Student: How does a nanobody grip a surface where hydrophobic side chains lie among acids and lysines? That is the problem posed by this site on the purine-binding chemotaxis protein CheW, from Bacteroidia.

The target: MEDVQEITLLSFQIQEDTFAVNALKVDHILEVPENITPVPNAPEFIKGIINLHGNIIPVADMRIIMGKEDITSNQDNSIIVINPANNQDSRVGIMVDIVKEVIETKSSELKETVLDGKKGLIESFEGTLLINDEFIHIIDMNNLAEIIEK

The starting nanobody: EVQLVESGGGLVQPGGSLTLSCAASGFTVSHYGMAWYRQAPGKKRELVAYISAVGFIYYMDSVKGRFTISRDNAKNSVYLQMNSLRAEDTAVYYCAKRPGYDYRVGTYTPPYWGQGTLVTVSS

Backbone model:
Amino acid sequence: MEDVQEITLLSFQIQEDTFAVNALKVDHILEVPENITPVPNAPEFIKGIINLHGNIIPVADMRIIMGKEDITSNQDNSIIVINPANNQDSRVGIMVDIVKEVIETKSSELKETVLDGKKGLIESFEGTLLINDEFIHIIDMNNLAEIIEK
Amino acid sequence: EVQLVESGGGLVQPGGSLTLSCAASGFTVSHYGMAWYRQAPGKKRELVAYISAVGFIYYMDSVKGRFTISRDNAKNSVYLQMNSLRAEDTAVYYCAKRPGYDYRVGTYTPPYWGQGTLVTVSS
């Protein structure tokens, strides 16, 4: 008998798509600061770095990570700081369009995530939920952190 | 004007195949989630297959491995390839643009539905 686990997610939008991460691994939610310090020779998806209480945190543009075609629009944006390893030195920021809500669900509700053709840099998802007629794709935070920190 | 036109329905024997097509006008299919729904007489409309703007795919359990959703952005069209058809697949199939956030206008957009195409699986 496989155990059914409760999971807590923080959902957010990247353009038309809704994603989520394990809420227990979210460190901070920030408004995008006026100045993000550019990093010379960084990959295109790295917007730069921010200083969070003396800690240097890289910030990635999730539109590029997810392979979105339109990356030129300006919308109100948020940074979600994630900490997948519970290590202050391994925190990464992801820039998203809209932070939505905390969702509590069960592992038995997850469906396999299927992606038709590779777009962007992400390779792995924990699963997909259908809640209130909305699809929510749960990002593999370790895969995401590896992409951003390499 | 937003318009979704389904085609490709018909009568087919069990075990047979059909390809449904959905031609869209008035919006760009690759910008939104697109889905196929079906409704059998006296039953609730149910989600059959879904493809997101970026290409995430979902299938209801009973069609997984038999049905394939796809998109052709150059033709602004969505397809449903249906293989190994069964009597319980008999329904009117609807193509739909899913409701969702449209970041280009900063608001949620309504769903749009096609007129439906009938699929009958019978001996």
């Amino acid at each position: 008998m496989e155990d059914v686990q409760e999971i807590t997610l923080l959902s957010f939008q990247i353009q038309e798509d809704t994603f989520a991460v394990n809420a227990l691994k979210v460190d901070h939610i920030l408004e995008v600061p006026e100045n993000i310090t550019p990093v010379p020779n960084a990959p295109e998806f790295i917007k730069g770095i921010i200083n969070l209480h003396g800690n240097i945190i890289p910030v990635a543009d999730m539109r590029i990570i997810m392979g979105k075609e339109d990356i030129t629009s300006n919308q109100d944006n948020s940074i979600i700081v994630i900490n997948p390893a519970n290590n202050q030195d391994s925190r990464v920021g992801i820039m998203v369009d809209i932070v939505k809500e905390v969702i509590e669900t069960k592992s038995s509700e997850l469906k396999e995530t299927v992606l038709d053709g590779k777009k962007g840099l992400i390779e792995s998802f924990e699963g997909t939920l259908l809640i209130n007629d909305e699809f929510i794709h749960i990002i593999d935070m370790n895969n995401l952190a590896e992409i951003i920190e390499k | 004007e937003v318009q979704l036109v389904e085609s490709g329905g018909g009568l087919v024997q069990p075990g047979g195949s059909l390809t449904l097509s959905c031609a869209a006008s008035g919006f760009t299919v690759s910008h939104y989630g697109m889905a196929w729904y079906r409704q059998a007489p006296g039953k609730k409309r149910e989600l059959v297959a879904y493809i997101s703007a970026v290409g995430f795919i979902y299938y209801m359990d009973s069609v997984k491995g038999r049905f394939t959703i796809s998109r052709d952005n150059a033709k602004n069209s969505v397809y449903l390839q249906m293989n190994s058809l069964r009597a319980e697949d008999t329904a009117v199939y609807y193509c739909a643009k899913r409701p969702g956030y449209d970041y280009r206008v900063g608001t949620y957009t309504p769903p749009y539905w096609g007129q439906g195409t009938l699929v009958t699986v019978s001996s």

Tutor: It has to cover nonpolar surface without stranding charges away from water. All outcomes and structures here come from computation, not measurement. Numbering is sequential along each chain, with no antibody scheme. Each round modifies the best binder so far, called the reference.

Student: First comes Y103H in CDR3. The tyrosine touches target Q15 and hydrogen-bonds to D70 and, through its backbone, Q75.

Tutor: The score is about level. Histidine keeps target Q15 and bonds to E16 and the D70 backbone, perhaps an even exchange. The reference stays.

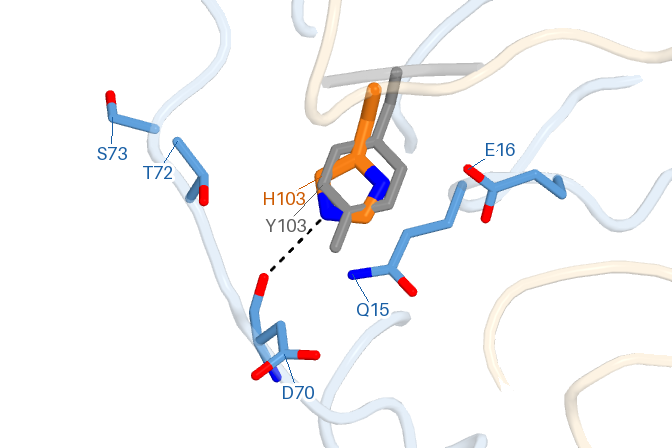
Binder Y103H near target Q15, E16 and D70, with the old side chain gray, the new one orange and target residues blue. In every panel, a dashed line is a polar contact in that particular model; the text counts only contacts that most of the models share.

Student: What about H31D with F56L? Binder H31 grazes target E16, while F56 in CDR2 nestles among target F19, T113, L115, F125 and H137.

Tutor: There is no clear predicted gain or loss, so neither is kept. Leucine reaches the same pocket residues. Binder D31 sits near the like-charged target E16, a cost possibly offset by new hydrogen bonds from the binder's backbone at 53 and 54 to target D17.

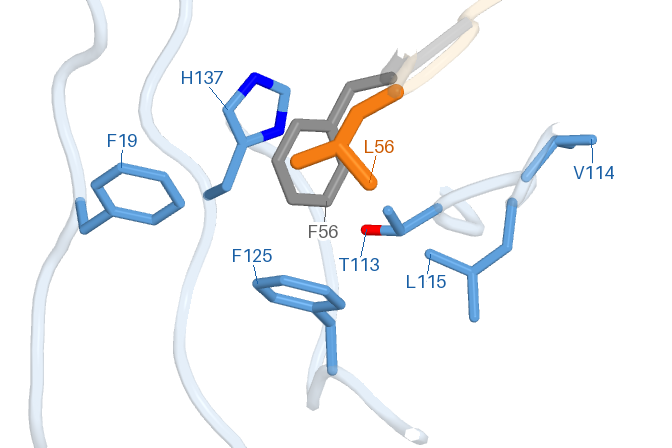
F56L among target F19, L115, F125 and H137.

Student: And Y50M, where the tyrosine rests on target F135?

Tutor: It is inferior by the score. No reliable pose emerges, but a flexible chain may substitute poorly for ring-to-ring packing.

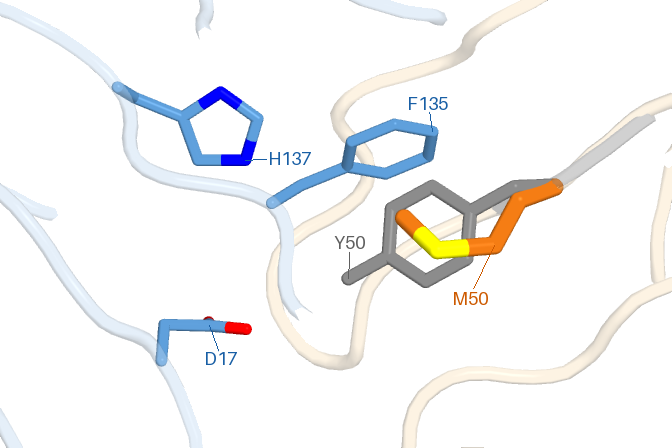
Y50M beside target D17, F135 and H137.

Student: How does F56M fare in the pocket around target F19 and F125?

Tutor: It brings a large predicted loss, with no dependable placement. Since leucine is tolerated alongside H31D, shape may matter as well as hydrophobicity.

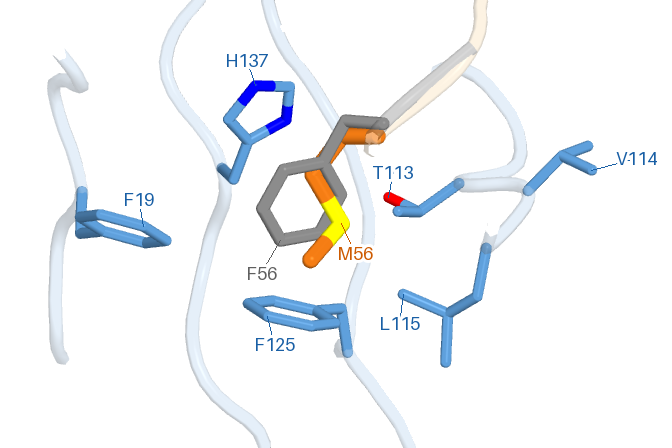
F56M among target F19, L115 and F125.

Student: Binder I57 pairs backbones with target V114 and leans on D116. What does I57F do?

Tutor: It is far inferior by the score, and its position is uncertain. The bulkier ring might disturb that backbone pairing.

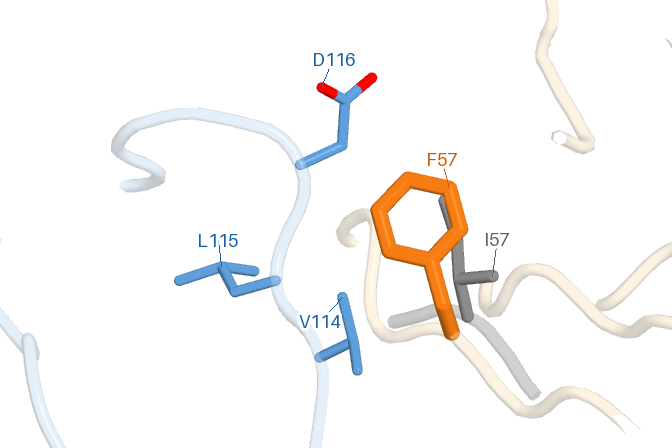
I57F beside target V114, L115 and D116.

Student: Next, Y58V comes with Y103A. The first tyrosine touches target K111 and F135, the second Q15, D70 and Q75.

Tutor: They roughly tie with the reference and are not kept. Valine trades target F135 for T128, while alanine keeps Q15 and Q75 and trades D70 for D97. New packing elsewhere, on target M66, K68 and V114, may compensate.

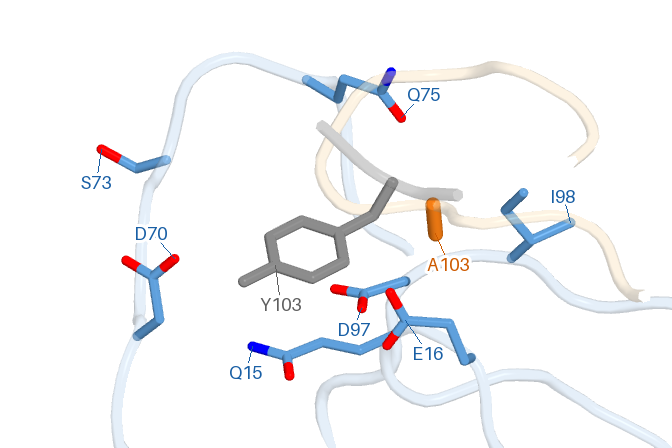
Y103A near target Q15, D70, Q75 and D97.

Student: What of A53R, where alanine only brushes target D17?

Tutor: The predicted loss is large, and no trustworthy pose results. Despite the nearby acid, arginine may simply lack room.

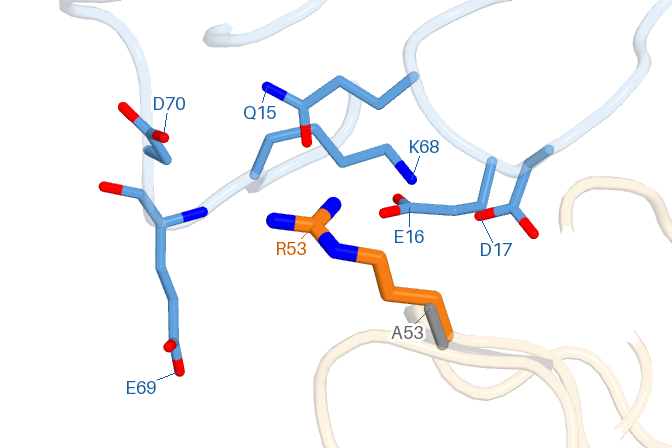
A53R laid onto the reference pose, near target E16, D17 and K68.

Student: Binder V54 lies against target K119. How about V54E?

Tutor: By the score it is far inferior, with no settled pose. Removing water from a carboxylate may cost more than the lysine repays.

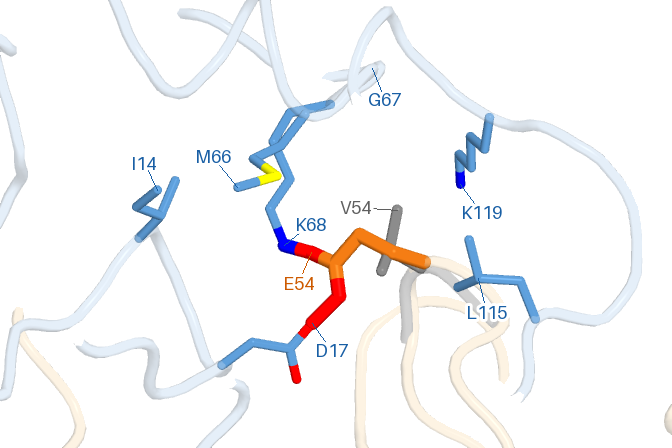
V54E near target D17, K68, L115 and K119.

Student: And F56P, back in the pocket lined by target F19 and L115?

Tutor: A large predicted loss follows. The geometry is unresolved, but proline probably underfills the pocket and constrains the backbone.

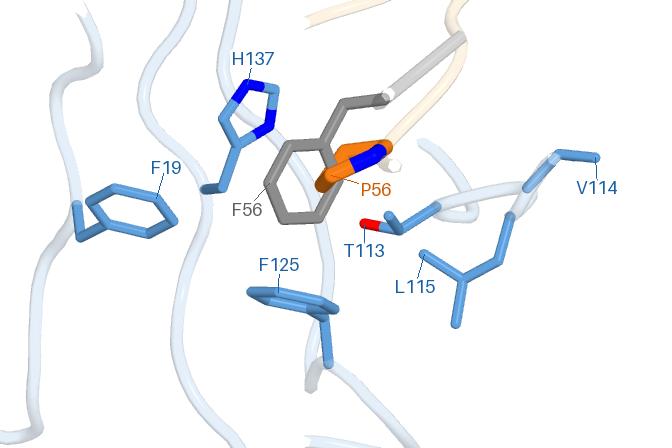
F56P among target F19, L115 and F125.

Student: Take G55N with R104Y. The glycine shares a backbone hydrogen bond with target D116, and the arginine has no steady partner.

Tutor: The pair is far inferior by the score and cannot be placed reliably. The loop may need glycine's flexibility, though either substitution could be responsible.

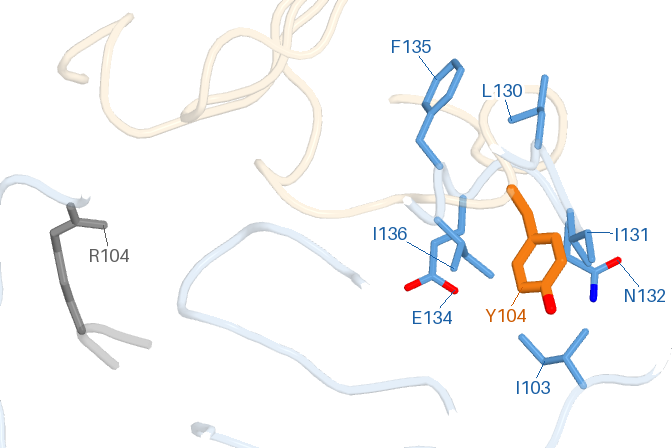
R104Y laid onto the reference pose, near target L130, E134 and F135.

Student: What about I51Q with R98S? Binder I51 makes no lasting contact. R98 touches target F135 and holds D133 through packing, a salt bridge and a bond to its backbone.

Tutor: This is a predicted gain and becomes the reference. Neither new residue steadily touches CheW, but binder V54 now meets target K68, and binder Y58 meets target L130. The interface may settle differently.

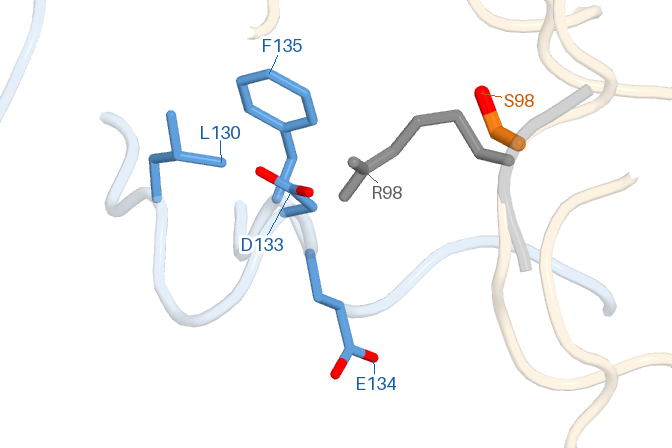
R98S near target L130, D133 and F135.

Student: Then S98R replaces that unengaged serine, leaving binder Q51 in place?

Tutor: Yes, and it is inferior by the score. Arginine regains target D133 and F135, while binder Y58 loses target L130. Serine itself therefore helps in this background, perhaps because an exposed salt bridge is worth less than the packing it displaces.

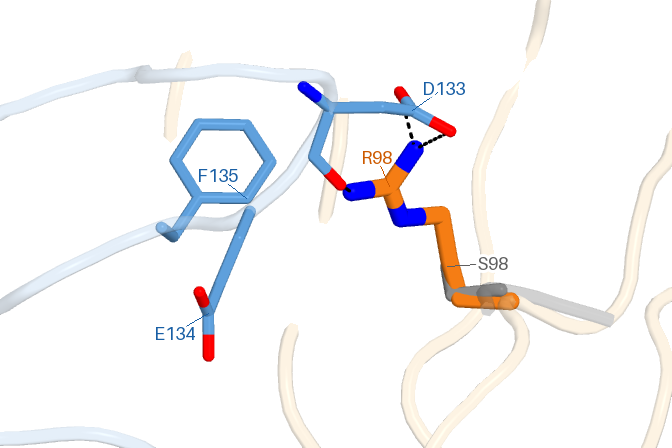
S98R beside target D133, E134 and F135.

Student: How about F56H, where phenylalanine contacts target F19, F125 and their neighbors?

Tutor: It gives a large predicted loss and no convincing pose. A polar ring probably suits this largely hydrophobic pocket poorly.

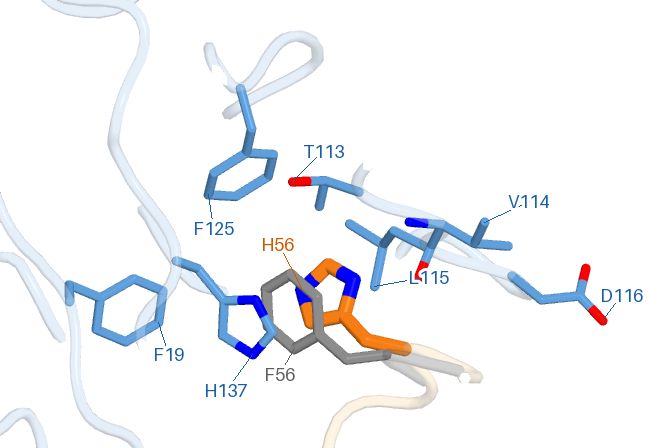
F56H laid onto the reference pose, among target F19, F125 and H137.

Student: Binder Y103 now touches target Q15 and Q75 and hydrogen-bonds to D70. What happens with Y103V?

Tutor: Valine is inferior by the score. It keeps target Q15 and bonds through its backbone to E16, but loses D70 and Q75. Alanine also loses D70 in its paired round without a net penalty, so that bond alone cannot explain this.

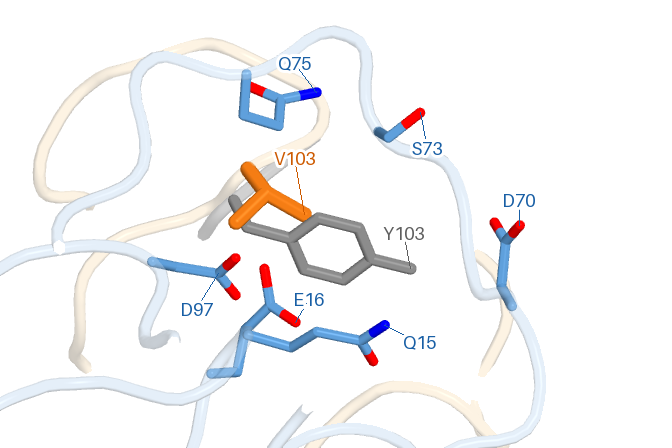
Y103V near target Q15, E16, D70 and Q75.

Student: And R104K? In this reference, the arginine forms a salt bridge with target D70.

Tutor: Lysine is superior by the score and is carried forward. The bridge persists, and binder I57 stops packing against target D116. These contacts do not explain the gain.

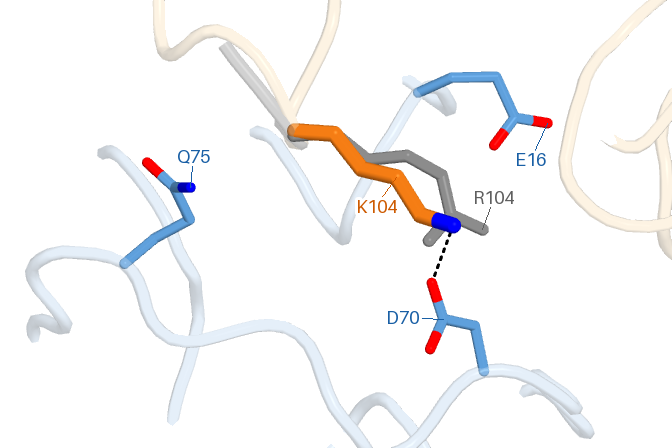
R104K near target E16, D70 and Q75.

Student: What about Y103R? Here the tyrosine touches target Q15 and S73 and bonds to D70 and Q75.

Tutor: That is a predicted loss. Arginine keeps target Q15 and forms a salt bridge with E16, but binder K104 loses its bridge to target D70. Adjacent positive charges may interfere with each other.

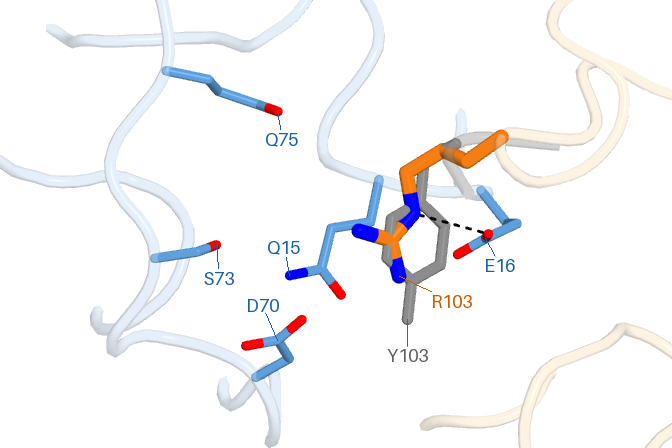
Y103R near target Q15, E16 and D70.

Student: And V54F, with the valine now resting against target K68?

Tutor: A predicted gain makes this the reference. Phenylalanine spreads over target G67, K68, L115 and K119, and its backbone hydrogen-bonds to K119. Binder F56 adds target D17, and binder I57 regains target D116. The ring probably covers leucine and the lysines' hydrocarbon stems better than valine does, without burying a charge as glutamate might.

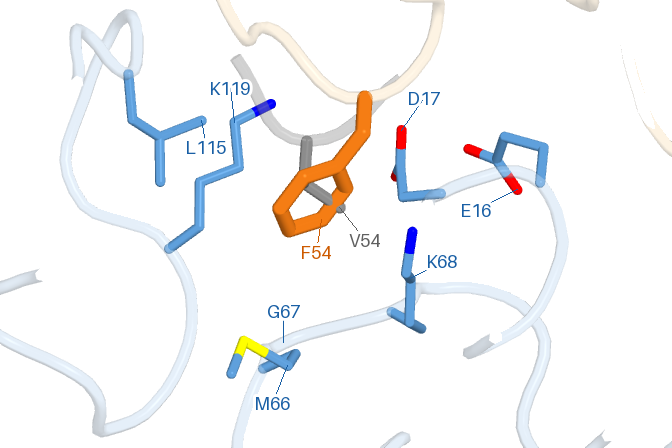
V54F among target G67, K68, L115 and K119.

Student: Which design is best overall?

Tutor: The one carrying I51Q, V54F, R98S and R104K. It is far superior to the start by the score, and its interface is predicted with confidence.

Its sequence: EVQLVESGGGLVQPGGSLTLSCAASGFTVSHYGMAWYRQAPGKKRELVAYQSAFGFIYYMDSVKGRFTISRDNAKNSVYLQMNSLRAEDTAVYYCAKSPGYDYKVGTYTPPYWGQGTLVTVSS

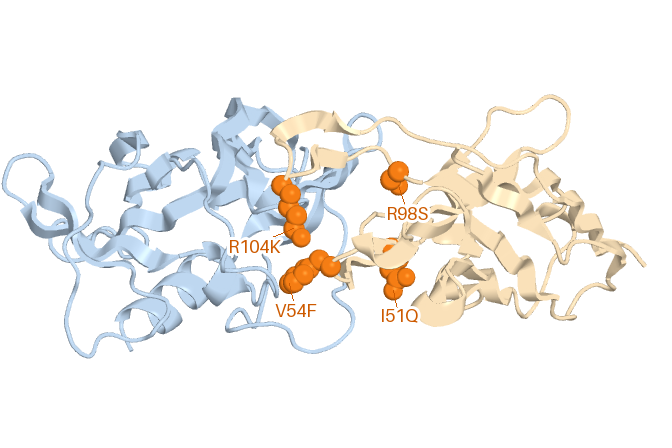
The final complex, with the target pale blue, the binder pale orange and side chains that differ from the start as orange spheres.

Student: So what does this target want from a binder?

Tutor: The predictions favor an interface built on CDR2. Binder F56 fills the hydrophobic pocket, with leucine tolerated in one paired round, and F54 covers the adjoining surface. Binder G55 and I57 pair backbones with target D116 and V114, while binder L47, Y50 and Y58 gather around target F135.

Around that core, they favor a small serine at binder position 98, tyrosine at 103, although that position is more forgiving, and lysine at 104 facing target D70. Binder K64 supplies another modelled salt bridge, to target E112.

They disfavor methionine, proline or histidine at binder position 56, methionine at 50, glutamate at 54, phenylalanine at 57 and valine at 103. They also disfavor arginine at 53, 98 or 103, even with a target acid close by.